Client: The target is small ribosomal subunit protein uS5 from Bacteroides fragilis: MAGVNNRVKITNDIELKDRLVAINRVTKVTKGGRTFSFSAIVVVGNEEGIIGWGLGKAGEVTAAIAKGVESAKKNLTRVPVLKGTVPHEQSAKFGGAEVFIKPASHGTGVVAGGAMRAVLESVGVTDVLAKSKGSSNPHNLVKATIMALGEMRDARMIAQNRGISVEKVFRG

The starting design is a 68-residue minibinder: SREVMEFWGMIDLTFRAFLKYYSHLSKRQIVRKFMEFVSMQEENQRFMREHGITARQVERFAERIAAQ

In silico complex, binder last:
Amino acid sequence: MAGVNNRVKITNDIELKDRLVAINRVTKVTKGGRTFSFSAIVVVGNEEGIIGWGLGKAGEVTAAIAKGVESAKKNLTRVPVLKGTVPHEQSAKFGGAEVFIKPASHGTGVVAGGAMRAVLESVGVTDVLAKSKGSSNPHNLVKATIMALGEMRDARMIAQNRGISVEKVFRG
Amino acid sequence: SREVMEFWGMIDLTFRAFLKYYSHLSKRQIVRKFMEFVSMQEENQRFMREHGITARQVERFAERIAAQ
Repeated sequence: MAGVNNRVKITNDIELKDRLVAINRVTKVTKGGRTFSFSAIVVVGNEEGIIGWGLGKAGEVTAAIAKGVESAKKNLTRVPVLKGTVPHEQSAKFGGAEVFIKPASHGTGVVAGGAMRAVLESVGVTDVLAKSKGSSNPHNLVKATIMALGEMRDARMIAQNRGISVEKVFRG
Repeated sequence: SREVMEFWGMIDLTFRAFLKYYSHLSKRQIVRKFMEFVSMQEENQRFMREHGITARQVERFAERIAAQ
């Protein structure tokens, strides 16, 4: 799996911005009937090639969002973004979703559906052609998009990613 | 209808969560972030189109909550 070498340790010097992709109310069936909980799918990125995603679940929407952000910060990877676009065409599948990402010239903009757009903008892509087929589930789309980006390669990316591993470094 | 009431209920709930989570931003910035989020979800856009609900109506609803 080429993506394993792309992982990034979180530190206080990484400035991340979060973006909410989806918030859903989830019914929990308990002994006494039904209750509600919430799930949030969040993407975080630095707009300079670092991207992560997370899923949070809680009894309140705000808490679900916070859990999603914390989860995303533990799953950061570096992916190739070259002059506001991607280095080459790539596809990936996750669940029932299949995504297709193609480089685009300066001035094209991010041509993508909502969930894919959230990922691409968060990682710093400004010009790209992106499409999906199959599942429109935001969870699957986010994962497939990040998978496709992580499978892309250039020479600079290979050198930078050597030896990077996942650690819990932020505030112990 | 019941479905429309549930839609507005979720809009209300979600925007109030945005106000709390993004409390470090101005209310105008929070509304803008909320409208971006709403526009991102195709299921919301389809529902709104089918029931004659406009983005402007959702934005005004959020602004009224923010003014409270």

What does the site look like?

Consultant: Binder helix 1 lies against target L20, R25, F38 and the helix carrying V61, T62, I65 and A66. From binder helix 2, F37 covers the target strand from L20 to I23, and M40 meets target G114. All structures and binding outcomes here are computed predictions, not measurements.

Client: The first step makes four swaps in the binder: M10Y, L13M, Y21M and Q41L. What is the net effect on binding?

Consultant: A large predicted loss. Binder M10 met target R25, L13 met target F38 and V61, and Y21 hydrogen-bonded to target D18. The variant has no reliable placement, and no single swap can be blamed.

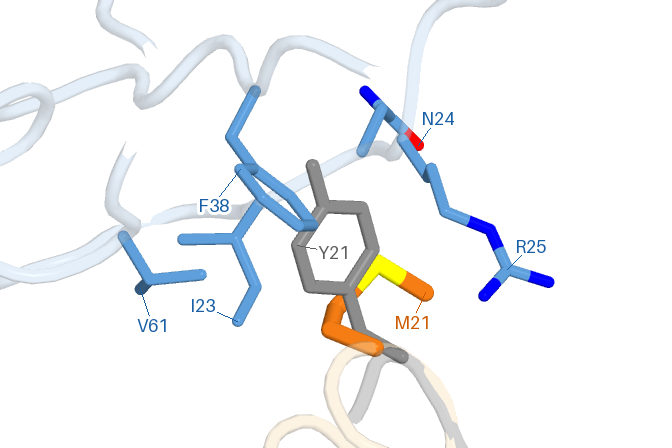
Y21M, with the old binder laid onto the new pose, near target I23, R25, F38 and V61 (old side chain gray, new orange, target residues blue). The close-ups each come from a single predicted structure, whose polar contacts are dashed; the text counts only contacts that most of the models share.

Client: How does F18L, Y21F, Y22K and F37M fare against the start?

Consultant: About equally, by prediction. Binder F21 lacks the hydroxyl that bonded to target D18, but K22 forms a salt bridge there. Binder M37 covers less of the strand, and L13 loses its packing. Gains and losses may cancel, so the start remains the running best.

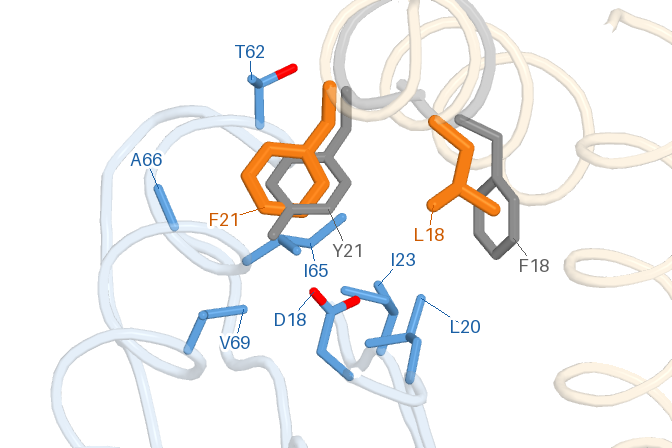
Y21F and F18L with target D18, L20, T62, I65 and V69.

Client: Will M10Q alone let the binder engage more strongly?

Consultant: No, far less strongly, the prediction says. Methionine lay against target R25, and with glutamine no dependable pose emerges. The two are similar in size, which suggests that this position needs nonpolar character.

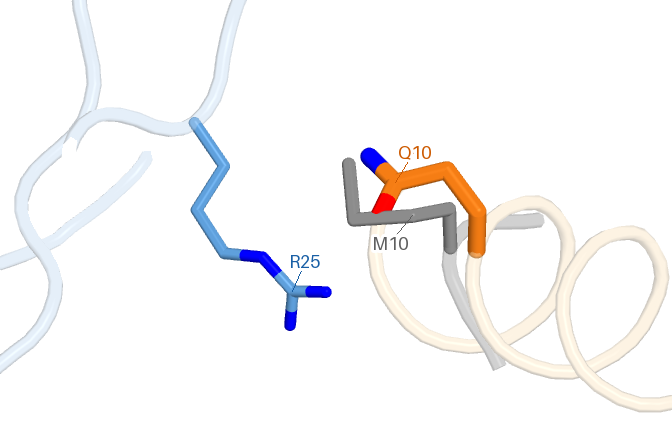
M10Q beside target R25.

Client: Is L13W with F37W an upgrade or a downgrade?

Consultant: A predicted downgrade. Binder W13 adds contact with target I23 and R25, and W37 hydrogen-bonds to the backbone of target L20. However, binder M10 loses target R25, and position 37 loses target A22. The larger rings may disturb the fit even as they add contacts.

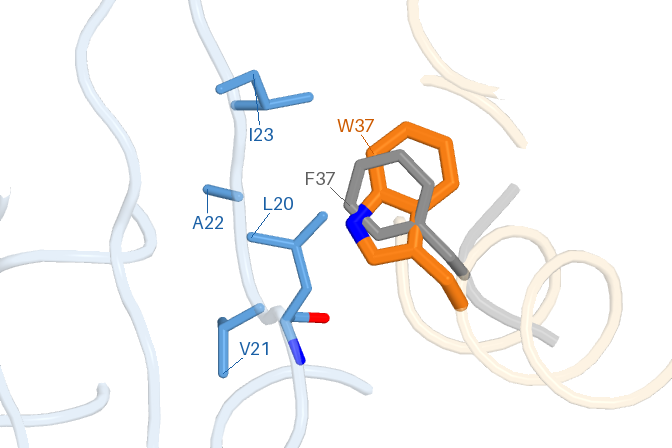
F37W along target L20, V21, A22 and I23.

Client: Is the binder worse after Q41M?

Consultant: No, it is predicted to bind better and becomes the running best. This loop glutamine only brushed target V21, A22 and I23, and methionine only brushes V21, so its own contacts explain little. The benefit may be indirect: binder A17 now meets target T62, and binder Y22 meets target D18.

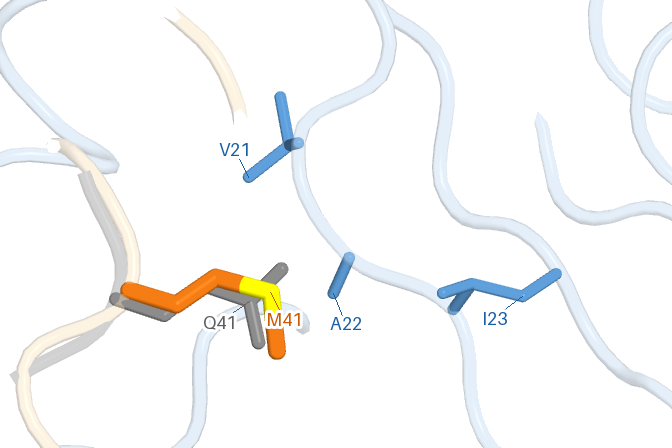
Q41M near target V21, A22 and I23.

Client: What is your verdict on A17Y, F18W, Y21N and F37M: help, hindrance or neither?

Consultant: A major hindrance in the prediction, with no trustworthy pose. Binder A17 sat against target V61 and T62, where tyrosine may not fit, and asparagine probably cannot replace Y21 on target I65 and A66. Both phenylalanines on target L20 change too, so the causes stay entangled.

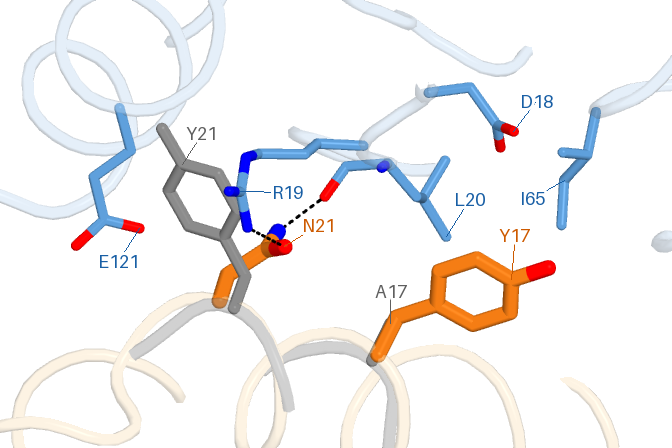
Y21N and A17Y, with the old binder laid onto the new pose, near target D18, R19, L20 and I65.

Client: What net effect do T14V, Y21L and M40V have?

Consultant: A large predicted gain, and all three carry forward. Binder V14 replaces a hydroxyl with a methyl near target L20, I23 and V61, though contact is light. Binder L21 rests on target T62 and I65, where tyrosine met I65 and A66, and V40 keeps methionine's contact with target G114. Compact nonpolar side chains may seat the helices better, but no swap is isolated.

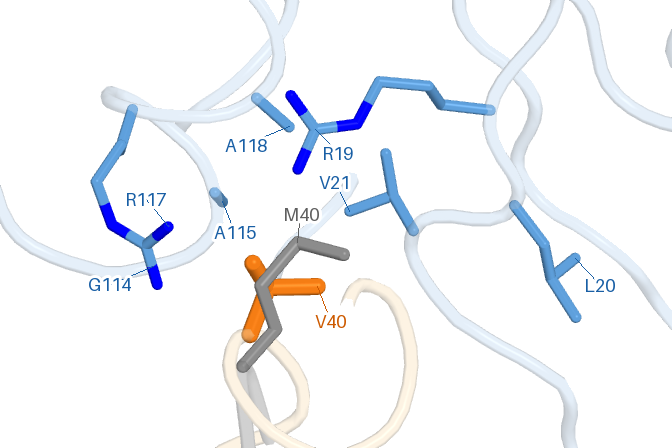
M40V with target V21, G114, A115, R117 and A118.

Client: How does A17G with M41N compare with that running best?

Consultant: It is expected to fare about equally, so neither is kept. Binder G17 trades alanine's packing on target V61 and T62 for a backbone hydrogen bond to T62. Binder N41 turns methionine's glancing contact into a hydrogen bond to the backbone of target V21. New hydrogen bonds need not bring a gain, since their partners give up water to form them.

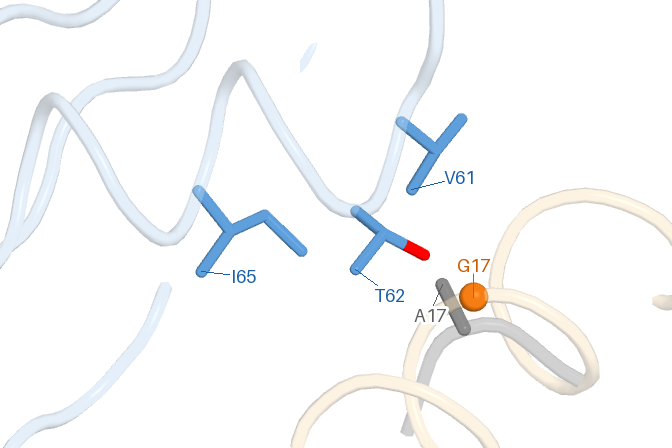
A17G with target V61, T62 and I65.

Client: Will A17Y and F37N strengthen engagement?

Consultant: No, predicted binding is much weaker, and the pose is uncertain. Binder F37 covered target L20 through I23, a nonpolar stretch that a small amide should suit poorly. Tyrosine at 17 may also crowd target V61 and T62. Either could be responsible.

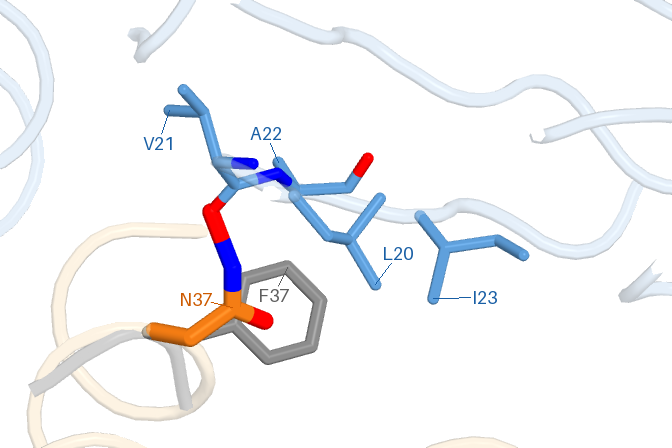
F37N, with the old binder laid onto the new pose, by target L20, V21, A22 and I23.

Client: Upgrade or downgrade for M10E, Y22K and E36D?

Consultant: A steep predicted downgrade, without a credible docking position. In the running best, binder M10 lies on target I23 and F38, Y22 hydrogen-bonds to target D18, and E36 grazes target R19. Burying a charge at position 10 is my main suspect, given M10Q, though the other swaps may contribute.

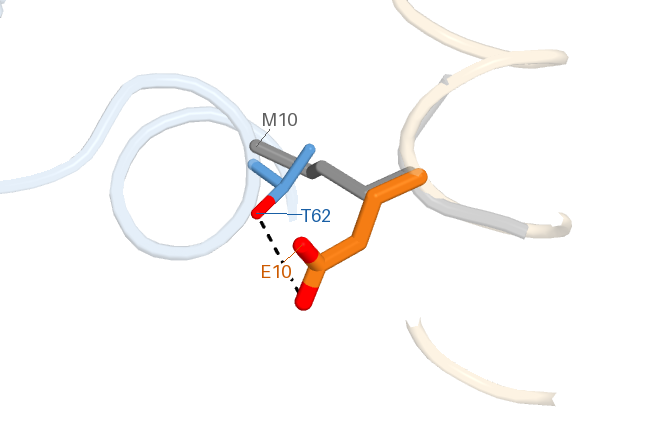
M10E, with the old binder laid onto the new pose, near target T62.

Client: Is the binder any worse after V40I and M41N?

Consultant: No, it is modelled to bind about the same, and the running best stands. Isoleucine extends valine's contact with target G114 to V21 and A118, and binder N41 bonds to the target V21 backbone. Binder E36 also comes near target E121, and that repulsion might offset the additions.

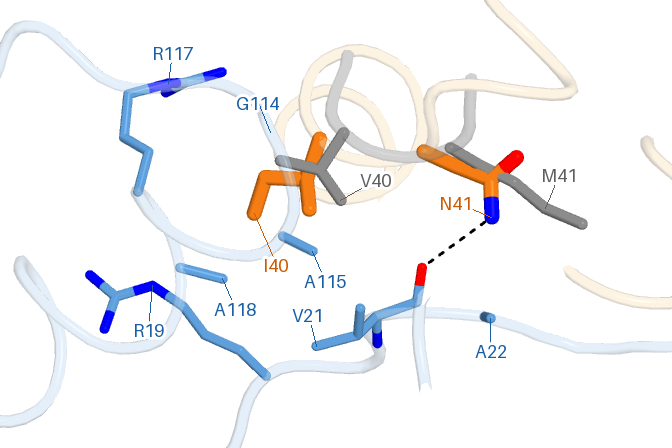
V40I and M41N with target V21, G114 and A118.

Client: And your verdict on V40Y with M41N?

Consultant: Neither help nor hindrance, as predicted. Tyrosine keeps target G114, adds R117 and A118, and hydrogen-bonds to target R19 and E121, while binder N41 makes no lasting contact. Position 40 seems to have room for a ring, with no evident reward in this pairing.

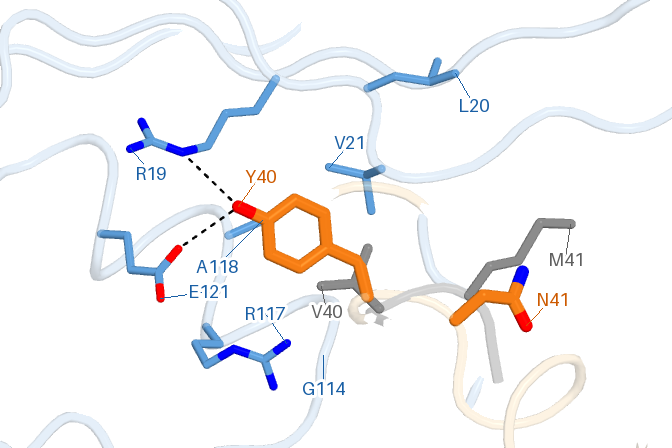
V40Y and M41N with target R19, G114, R117, A118 and E121.

Client: What is the net effect of A17M, Y22K, F37W and E43L?

Consultant: A large computed loss, with no settled pose. Binder E43 had no regular contact, but the other positions met target V61, T62, D18 and the L20 to I23 strand. Every step so far that enlarges A17 does badly, which suggests tight space, although other swaps always accompany it.

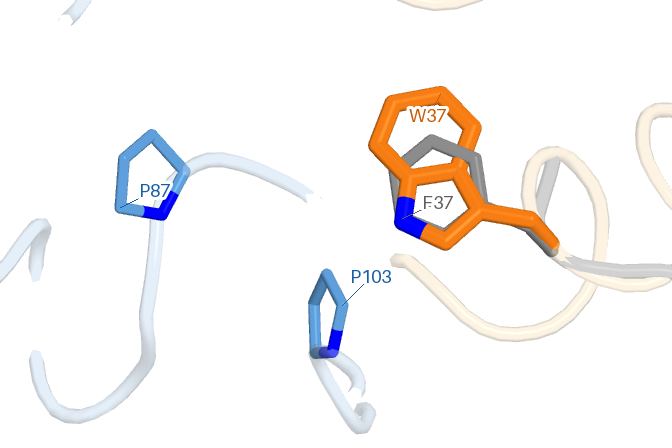
F37W, with the old binder laid onto the new pose, near target P87 and P103.

Client: How does the W8F, S39E, V40I and R64E variant fare?

Consultant: About equally in the prediction, so it is set aside. Binder positions 8 and 64 stay out of steady contact. Position 39 still hydrogen-bonds to target R117, with glutamate using its backbone. Binder I40 again reaches target V21 and A118 without an apparent benefit.

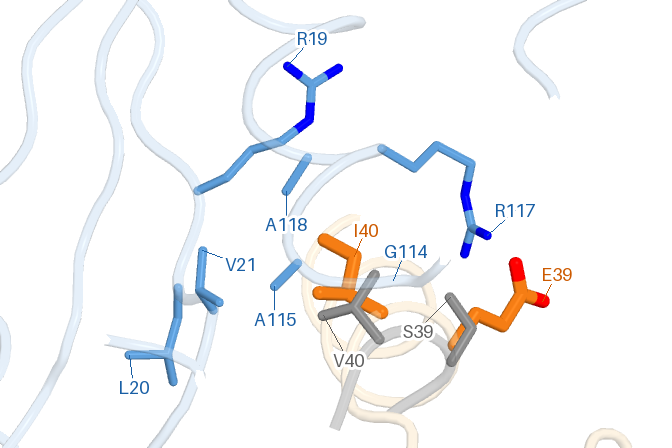
V40I and S39E with target V21, G114, R117 and A118.

Client: Will M41N with E42D make the binder engage more strongly?

Consultant: Yes, slightly, by prediction, and both join the running best. Binder N41 bonds to the target V21 backbone, while D42 skims target A115 and L141 as well as G114. Binder F18 gains target I65, and V40 gains target A118. Earlier pairings with M41N were neutral, so the shorter acid or the combination may matter.

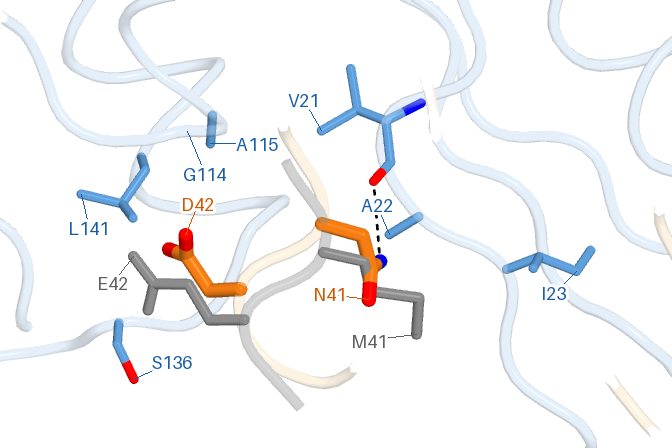
M41N and E42D with target V21, G114, A115 and L141.

Client: Is A17G with E36D an upgrade or a downgrade?

Consultant: Neither; a predicted sideways move that is not kept. Glycine again exchanges packing for a backbone bond to target T62, and binder K33 gains a salt bridge to target D18. Binder D36 retains glutamate's salt bridge to target R19 but sits near target E121, which may cost something.

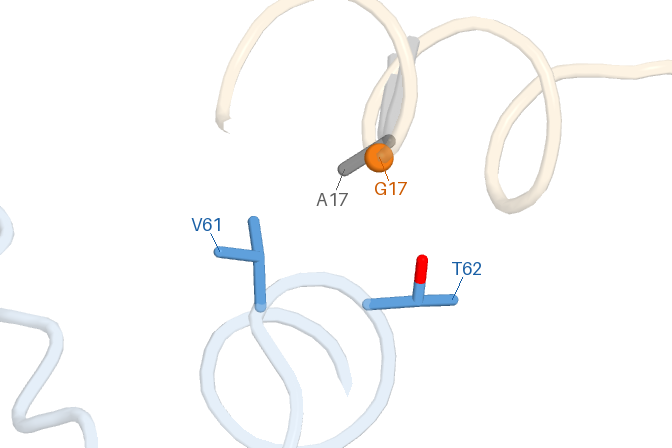
A17G with target V61 and T62.

Client: Does the binder get worse with A17G, L25M, E36D and F47V?

Consultant: No, it is predicted to bind slightly better, and all four carry forward. The bond to target T62 and the salt bridges to target D18 and R19 recur, now without the close approach to target E121. Only L25M and F47V distinguish this from the previous step. Neither position steadily touches the target, so they may act through the binder's own packing.

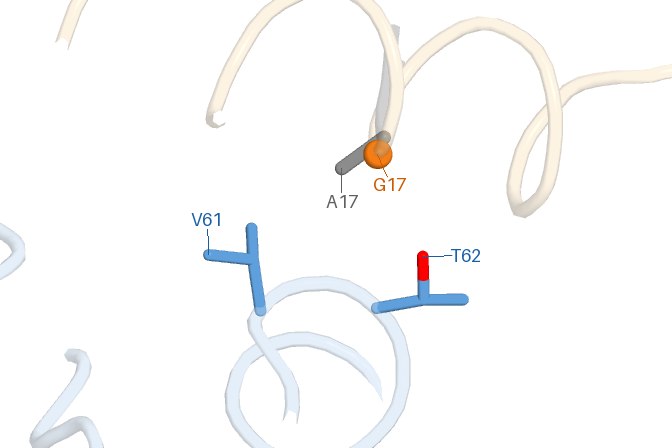
A17G beside target V61 and T62.

Client: Is F18Y a help, a hindrance or neither?

Consultant: Neither, really, in the prediction, so F18 stays. Both rings lie on target L20 and I65, and binder L21 picks up target A66. The added hydroxyl appears to be tolerated but unused.

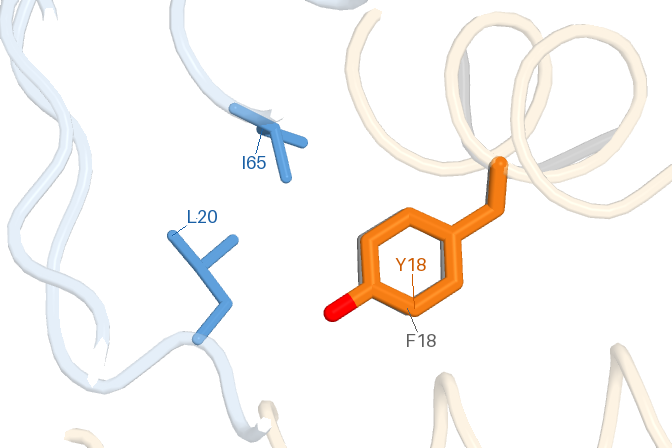
F18Y with target L20 and I65.

Client: Which design comes out best overall?

Consultant: The one carrying T14V, A17G, Y21L, L25M, E36D, M40V, Q41N, E42D and F47V. It has a confidently modelled interface and is predicted to bind far better than the start. Its sequence is: SREVMEFWGMIDLVFRGFLKLYSHMSKRQIVRKFMDFVSVNDENQRVMREHGITARQVERFAERIAAQ

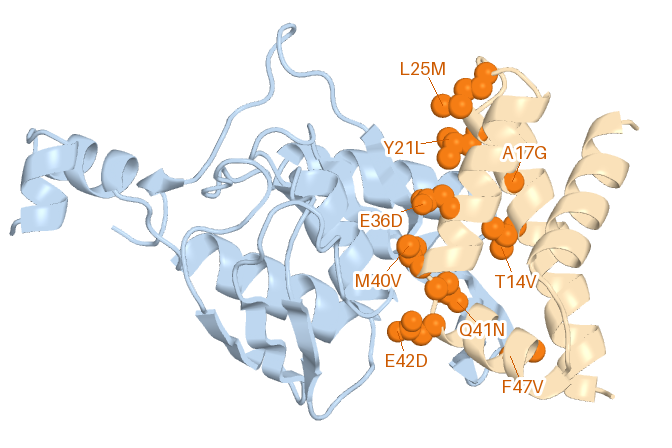
The whole final complex, with the target pale blue, the binder pale orange and side chains that differ from the start as orange spheres.

Client: So what does this target want from a binder?

Consultant: The predictions favor a nonpolar face on binder helix 1: M10, L13 and V14 over target I23, F38 and V61, an aromatic ring at 18 on target L20 and I65, and L21 on target T62 and I65. Binder position 17 does best as alanine or glycine, close against target T62. On binder helix 2, they favor F37 across target L20 to I23, while valine is enough at 40, by target G114 and A118.

Polar contacts surround that core. Binder Y22 and K33 meet target D18, an acid at 36 pairs with target R19, the S39 backbone bonds to target R117, and N41 bonds to the target V21 backbone. Steps that add such contacts bring slight gains at most.

The predictions argue against a polar or charged residue at binder position 10. With less certainty, because those swaps come in groups, they also disfavor bulk at 17, asparagine at 21 or 37, and tryptophans at 13 and 37. The largest predicted gain comes with compact nonpolar side chains at 14, 21 and 40 together.